Designing a minibinder for a Deferribacter small heat shock protein

Our target is a class I small heat shock protein from Deferribacter, or possibly one domain of it: MSDLPGIKIIHGIINNELGDILKILENILNNRTVFESNYPLMDIAISKDKIKIYVDLPGVKLEDFKVYLYNNNLIIEGFKSENKIGQKVNFLRMERDFFPFRRVVQLPESIYDENITAILKNGVLEIIIDKK

Our starting binder has 64 residues: SEIEIKRQIYELIFEQDRVLIFGEEEAKKKGISLEDFEKMKQAFLQERVSKILKLVEELEKLRQ

Backbone model:
Amino acid sequence: MSDLPGIKIIHGIINNELGDILKILENILNNRTVFESNYPLMDIAISKDKIKIYVDLPGVKLEDFKVYLYNNNLIIEGFKSENKIGQKVNFLRMERDFFPFRRVVQLPESIYDENITAILKNGVLEIIIDKK
Amino acid sequence: SEIEIKRQIYELIFEQDRVLIFGEEEAKKKGISLEDFEKMKQAFLQERVSKILKLVEELEKLRQ
């Protein structure tokens, strides 16, 4: 799928970031969502008065993501800033994900922005939703 | 700056992906036929792809 119309595929040019962007565009033009449903990892807990959502966002800064409502869906989206590891290294293994992310949580009832608070602490995003 | 160009690229990607996930539901609420929505979606996606490719070119120029 490297020959999509309207997209210039640069063969043999290796910039991991640019190659990832071109792959994303290829998926979009094939009507495929570009974000895995299992990343970032998330727990959702419901009690009588509250919904609590915990999202693992290690290495993500507050300015790099958004939490908002859309049609009764809570959307968490953003990107991970580039990691500064020693300047002149050769990676033997590189598995850490530095790509954009998005998770969607369909809420069980009508929730408004004033009911939602979000705190990022120790690489975990805690979203508290007051059902009142 | 490179960071700001990258933010613009990802914002456009998020817009496209939102349409892929929620666009049909939104179109139903507005009374838009599935056929019309598909045409609108493809035009929307293609337009954003074009913008992203221009931003990628800008990013490459800054890195030279």

The site has a helical side, where the target presents I21, I24, L25 and I28, and a side built from strands, carrying Y70, I75, F79, R102 and V104. A target loop adds N31, T33, V34 and F35. The binder's first helix reaches all these regions, while its second lies mainly along the helical side.

Every structure and every shift in binding here comes from computation, and none has been measured. We compare each candidate with the incumbent, the best design so far.

We begin with D17S, and predicted binding is sharply reduced. In the first helix, binder D17 forms a salt bridge with target R102 and hydrogen bonds to T33 and the backbone of V34. Serine is shorter and uncharged, so it probably cannot maintain that network, though its placement is uncertain.

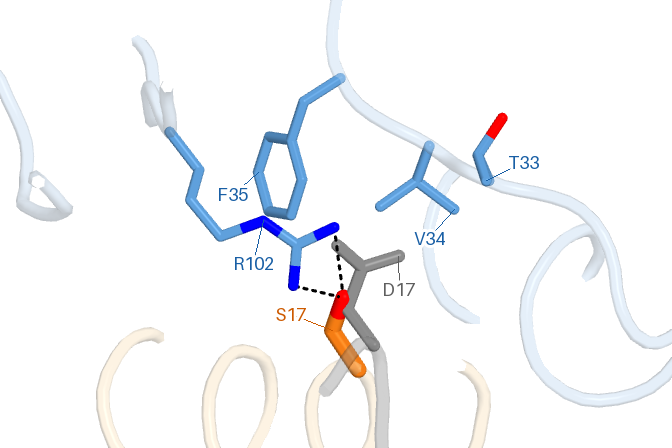
D17S beside target T33, V34, F35 and R102, with the old side chain gray, the new one orange and the target residues blue. Only one of the repeated predictions is pictured each time, with dashes for its possible hydrogen bonds; the description keeps to bonds found in a majority of the models.

With Q16R, predicted binding is reduced. Binder Q16 rests against target I28, a hydrophobic neighbor that may suit a long, charged arginine poorly. That remains a guess, since the candidate has no reliable bound structure.

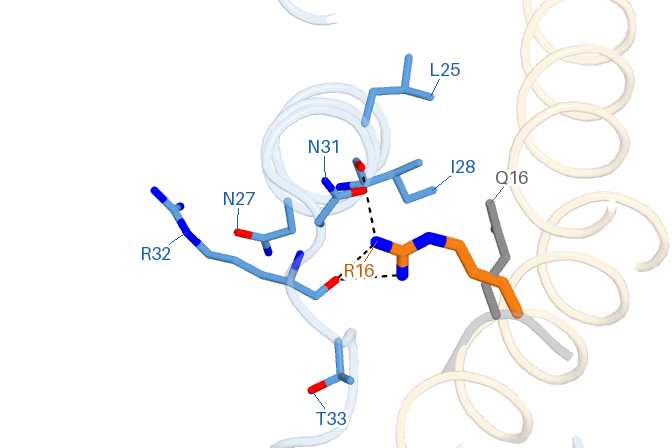
Q16R near target I28, N31 and R32.

Next comes R18F, which improves predicted binding. The binder's arginine only grazes target Y68, Y70 and R102, whereas phenylalanine settles against Y70. Pairing aromatic rings plausibly helps, as may removing a positive charge near R102. Elsewhere, binder K6, F14 and L20 gain packing, while E11 loses a salt bridge and D17 its hydrogen bond to target T33. We carry F18 forward.

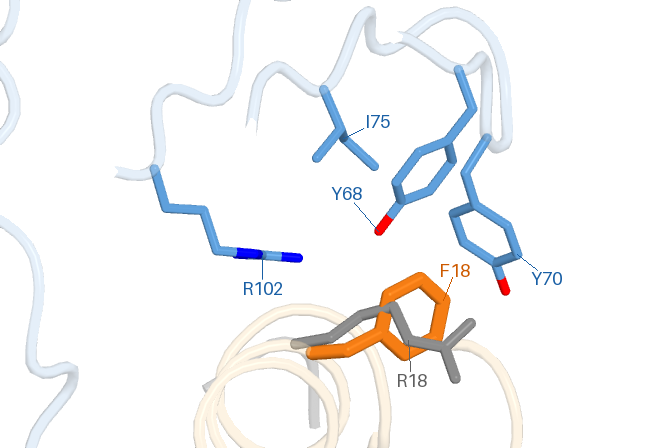
R18F with target Y68, Y70, I75 and R102.

F14K greatly reduces predicted binding. Binder F14 sits midway along the first helix, among target F35, E77, G78, P100 and R102. The lysine candidate cannot be positioned with confidence, but a flexible, charged chain seems a poor substitute for a broad ring that spans loop and strands.

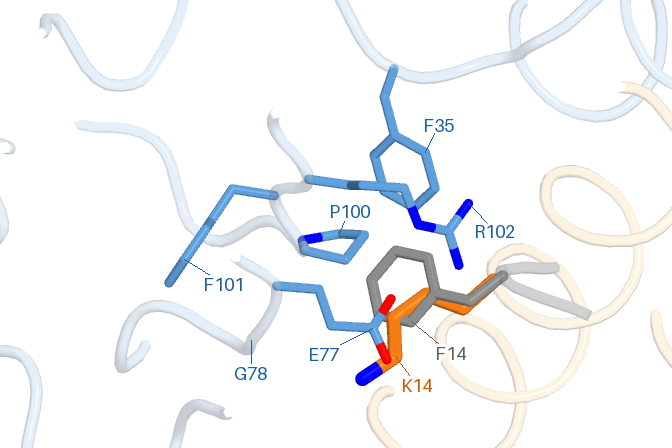
F14K amid target F35, E77, G78, P100 and R102.

When we make D17E, predicted binding is improved. Glutamate keeps the hydrogen bond to the target's V34 backbone and the packing against F35 and R102, and it now lies against T33 and V34 too. The salt bridge with R102 is no longer seen, so the benefit may come from a longer side chain fitting the loop more closely. This candidate becomes the incumbent.

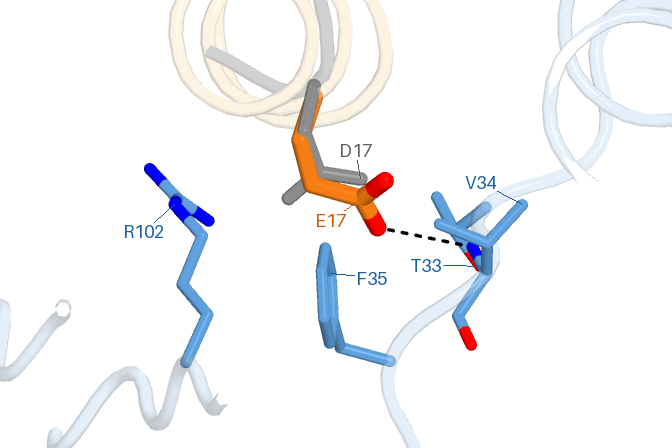
D17E beside target T33, V34, F35 and R102.

E26D leaves predicted binding essentially unchanged. Late in the first helix, either acid rests against target Y70 and hydrogen bonds to it, which may explain the tolerance. Binder E25 loses its hydrogen bond to target N71 at no evident cost. The incumbent keeps E26.

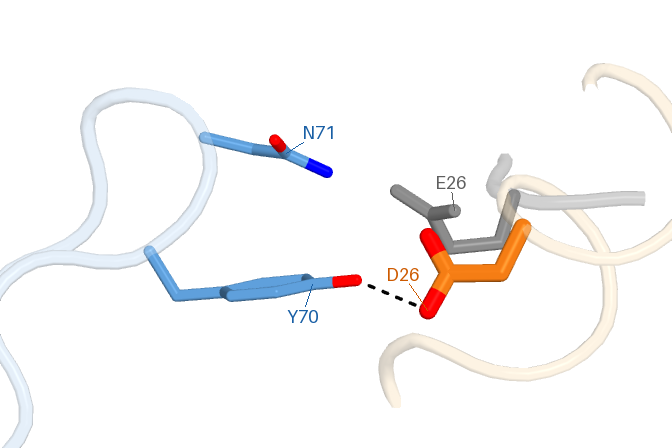
E26D with target Y70 and N71.

For I52M, predicted binding is strongly reduced. Binder I52, in the second helix, leans on target L25. Methionine is also hydrophobic, so the branched shape of isoleucine may be what matters, although the new complex is too uncertain to tell.

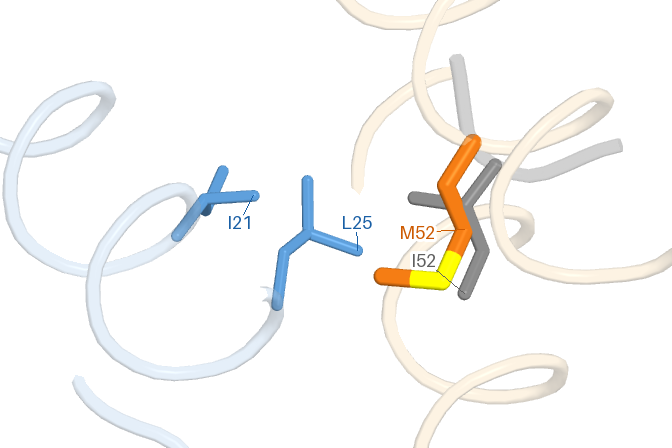
I52M near target I21 and L25.

Now take E17R in the binder: predicted binding is heavily reduced. The glutamate accepts a hydrogen bond from the target's V34 backbone and lies against R102. Arginine cannot play that acceptor role and would bring like charges together. We are reasoning from chemistry here, as no dependable structure emerges.

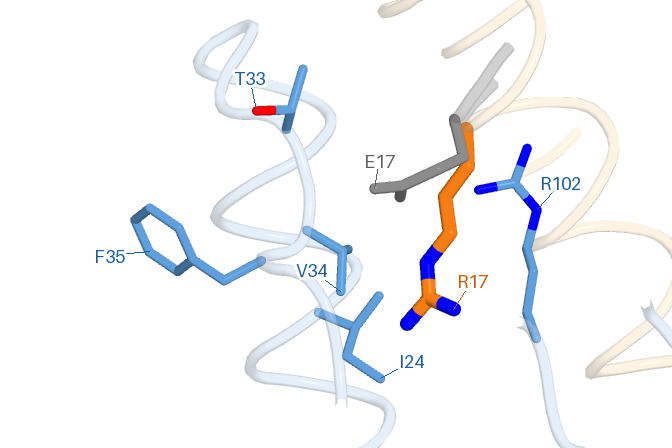
Binder change E17R beside target T33, V34, F35 and R102.

F22I brings a large reduction in predicted binding. The ring of binder F22 covers target Y70, N73, I75 and V104 on the strands. Isoleucine presumably cannot spread across the same patch, though how this candidate would sit is unresolved.

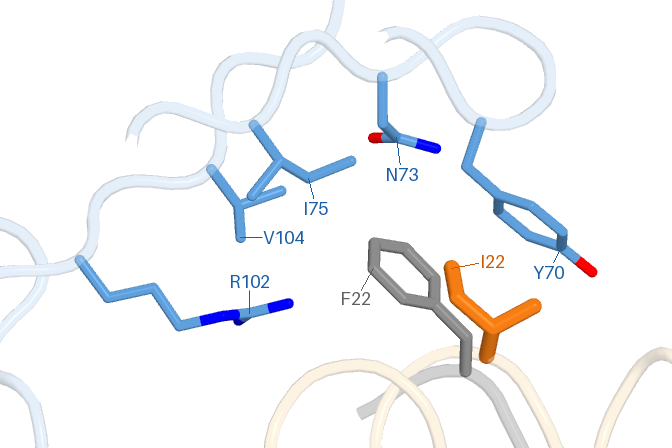
F22I laid onto the earlier design's pose, with target Y70, N73, I75 and V104.

With I9V, predicted binding is greatly reduced. Both side chains touch target I21 from the first helix, but valine is smaller by a carbon and may fit less snugly. Binder K6 and Y10 also lose target F98, while other contacts form. These shifts do not clearly account for so large an effect.

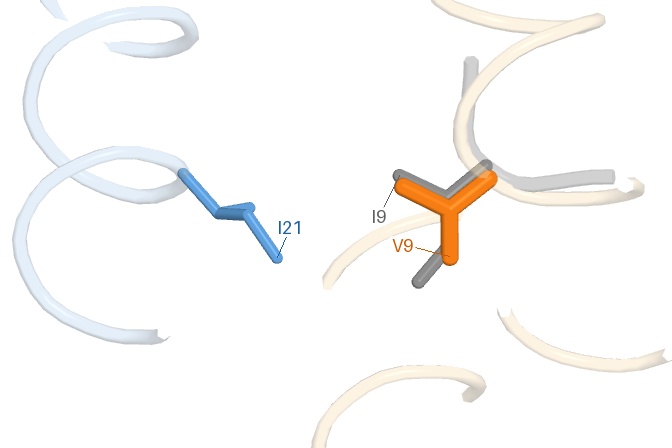
I9V next to target I21.

F22P reduces predicted binding severely. Proline removes the ring that covers target Y70, I75 and their neighbors, and it may also distort the binder's helix. Without a trustworthy structure we cannot separate those effects, but the isoleucine result suggests that losing the ring is costly in itself.

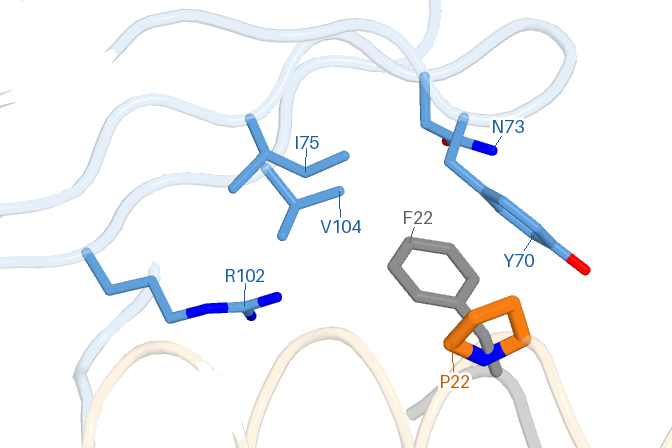
F22P superimposed on the earlier design's pose, with target Y70, N73, I75 and V104.

We turn to K41H, where predicted binding is much reduced. From the second helix, binder K41 hydrogen bonds to target N31. Histidine hardly reaches that residue, probably because it is shorter, and binder L20 also loses its packing against target I28.

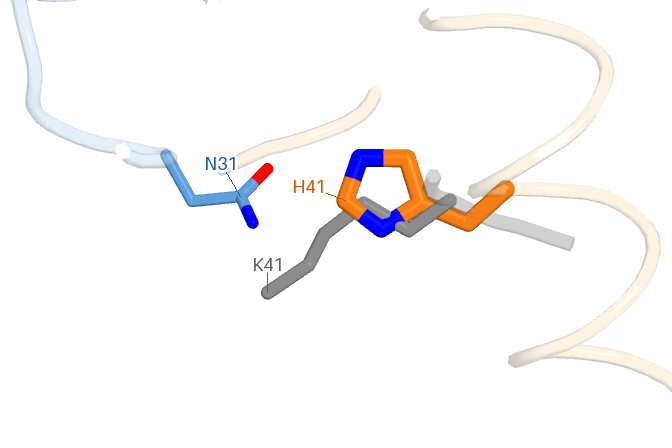
K41H beside target N31.

Under I52G, predicted binding is steeply reduced. Glycine has no side chain, and the contact with target L25 all but disappears. It may loosen the binder's second helix as well. Together with the methionine result, this suggests that the position needs hydrophobic bulk of a particular shape.

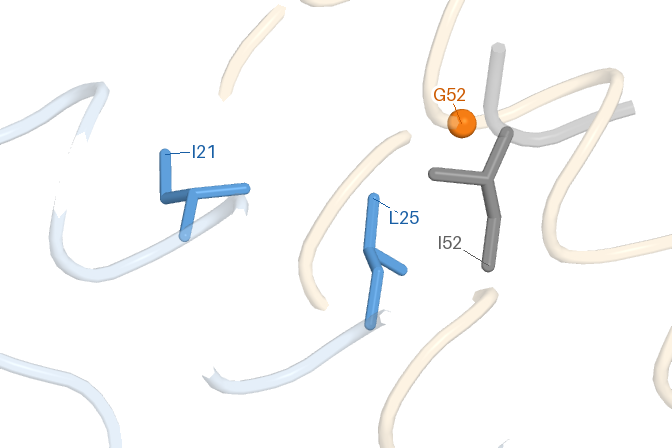
I52G near target I21 and L25.

Q46E improves predicted binding. Both glutamine and glutamate merely brush target L29 from the second helix, so the local contacts offer no explanation. Farther away, binder I3 gains packing against target F98, and binder L59 against target L18, which could reflect a small adjustment in how the binder sits. E46 joins the incumbent.

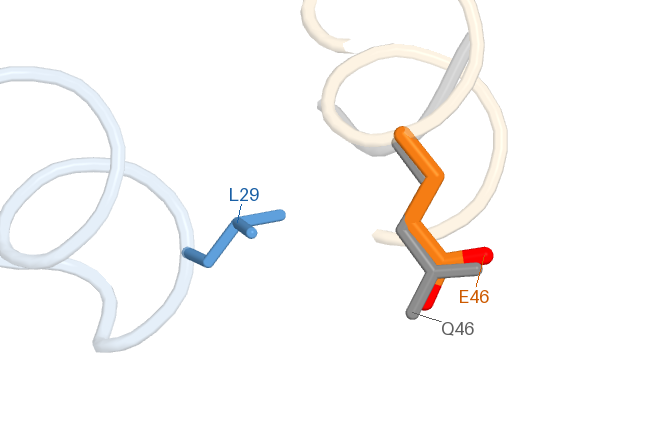
Q46E next to target L29.

With I21D, predicted binding is reduced. Binder I21, in the first helix, rests on target T33, and aspartate trades that for a salt bridge with R102. Meanwhile binder I3 and K6 lose target F98, and K6 loses its salt bridge to target E82. The new charge pair, even with some gains elsewhere, apparently does not repay those losses.

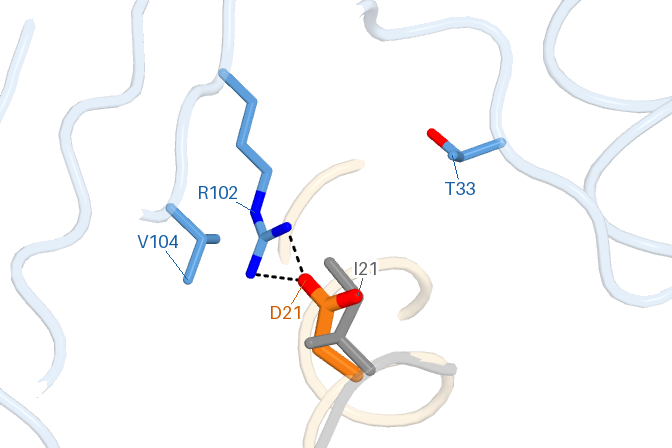
Binder change I21D with target T33, R102 and V104.

E26D, made on the present incumbent, sharply reduces predicted binding. Aspartate keeps the packing and hydrogen bond with target Y70 and adds a hydrogen bond to N71. Binder E25 again loses its own bond to N71, and binder L59 loses target L18. Since the same change was neutral earlier, its effect may depend on the surrounding sequence, and the local contacts do not explain the drop.

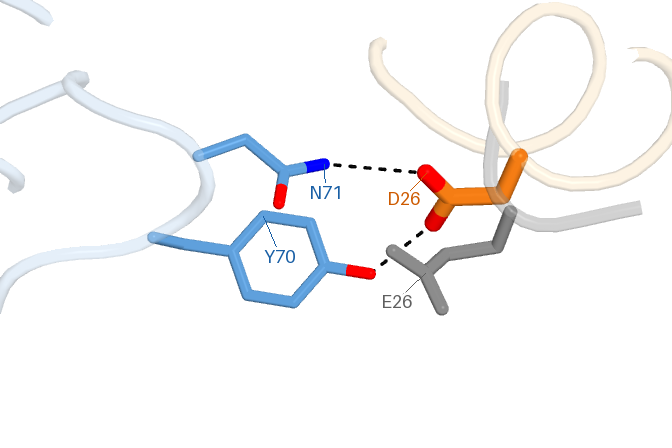
E26D with target Y70 and N71.

The best design overall carries D17E, R18F and Q46E, and its predicted binding is greatly improved over the start, with a confidently modelled interface. Here is its sequence: SEIEIKRQIYELIFEQEFVLIFGEEEAKKKGISLEDFEKMKQAFLEERVSKILKLVEELEKLRQ

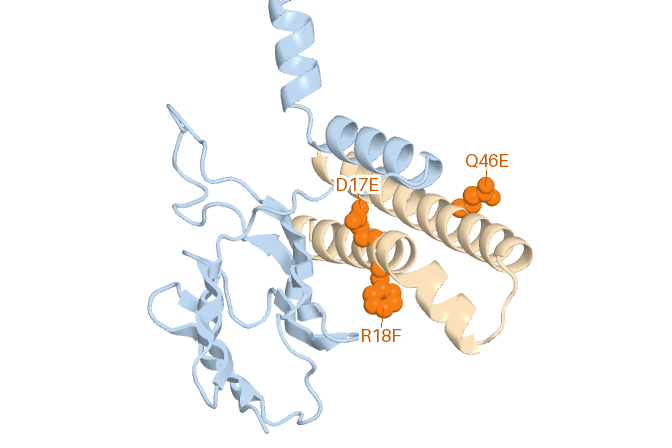
The whole final complex, with the target pale blue, the binder pale orange and the side chains changed by D17E, R18F and Q46E as orange spheres.

So what does this target want from a binder? Along its strands, the predictions favor aromatic rings: binder F14 where the strands meet target F35, F18 against target Y68 and Y70, and F22 over the patch around target I75 and V104. At binder position 17 they favor an acid that can hydrogen bond to the target's loop backbone, with glutamate ahead of aspartate and both far ahead of serine or arginine.

On the helical side, they favor isoleucine at binder positions 9 and 52, facing target I21 and L25 respectively. Around that core, the preferred binder residues are glutamine at 16, isoleucine at 21, a lysine at 41 that reaches target N31, and glutamates at 26 and 46, though the reasons for those glutamates are unclear. The predictions argue against giving up the rings, shrinking or reshaping the isoleucines, and putting charge where binder F14, Q16 or I21 packs, even when a salt bridge is on offer.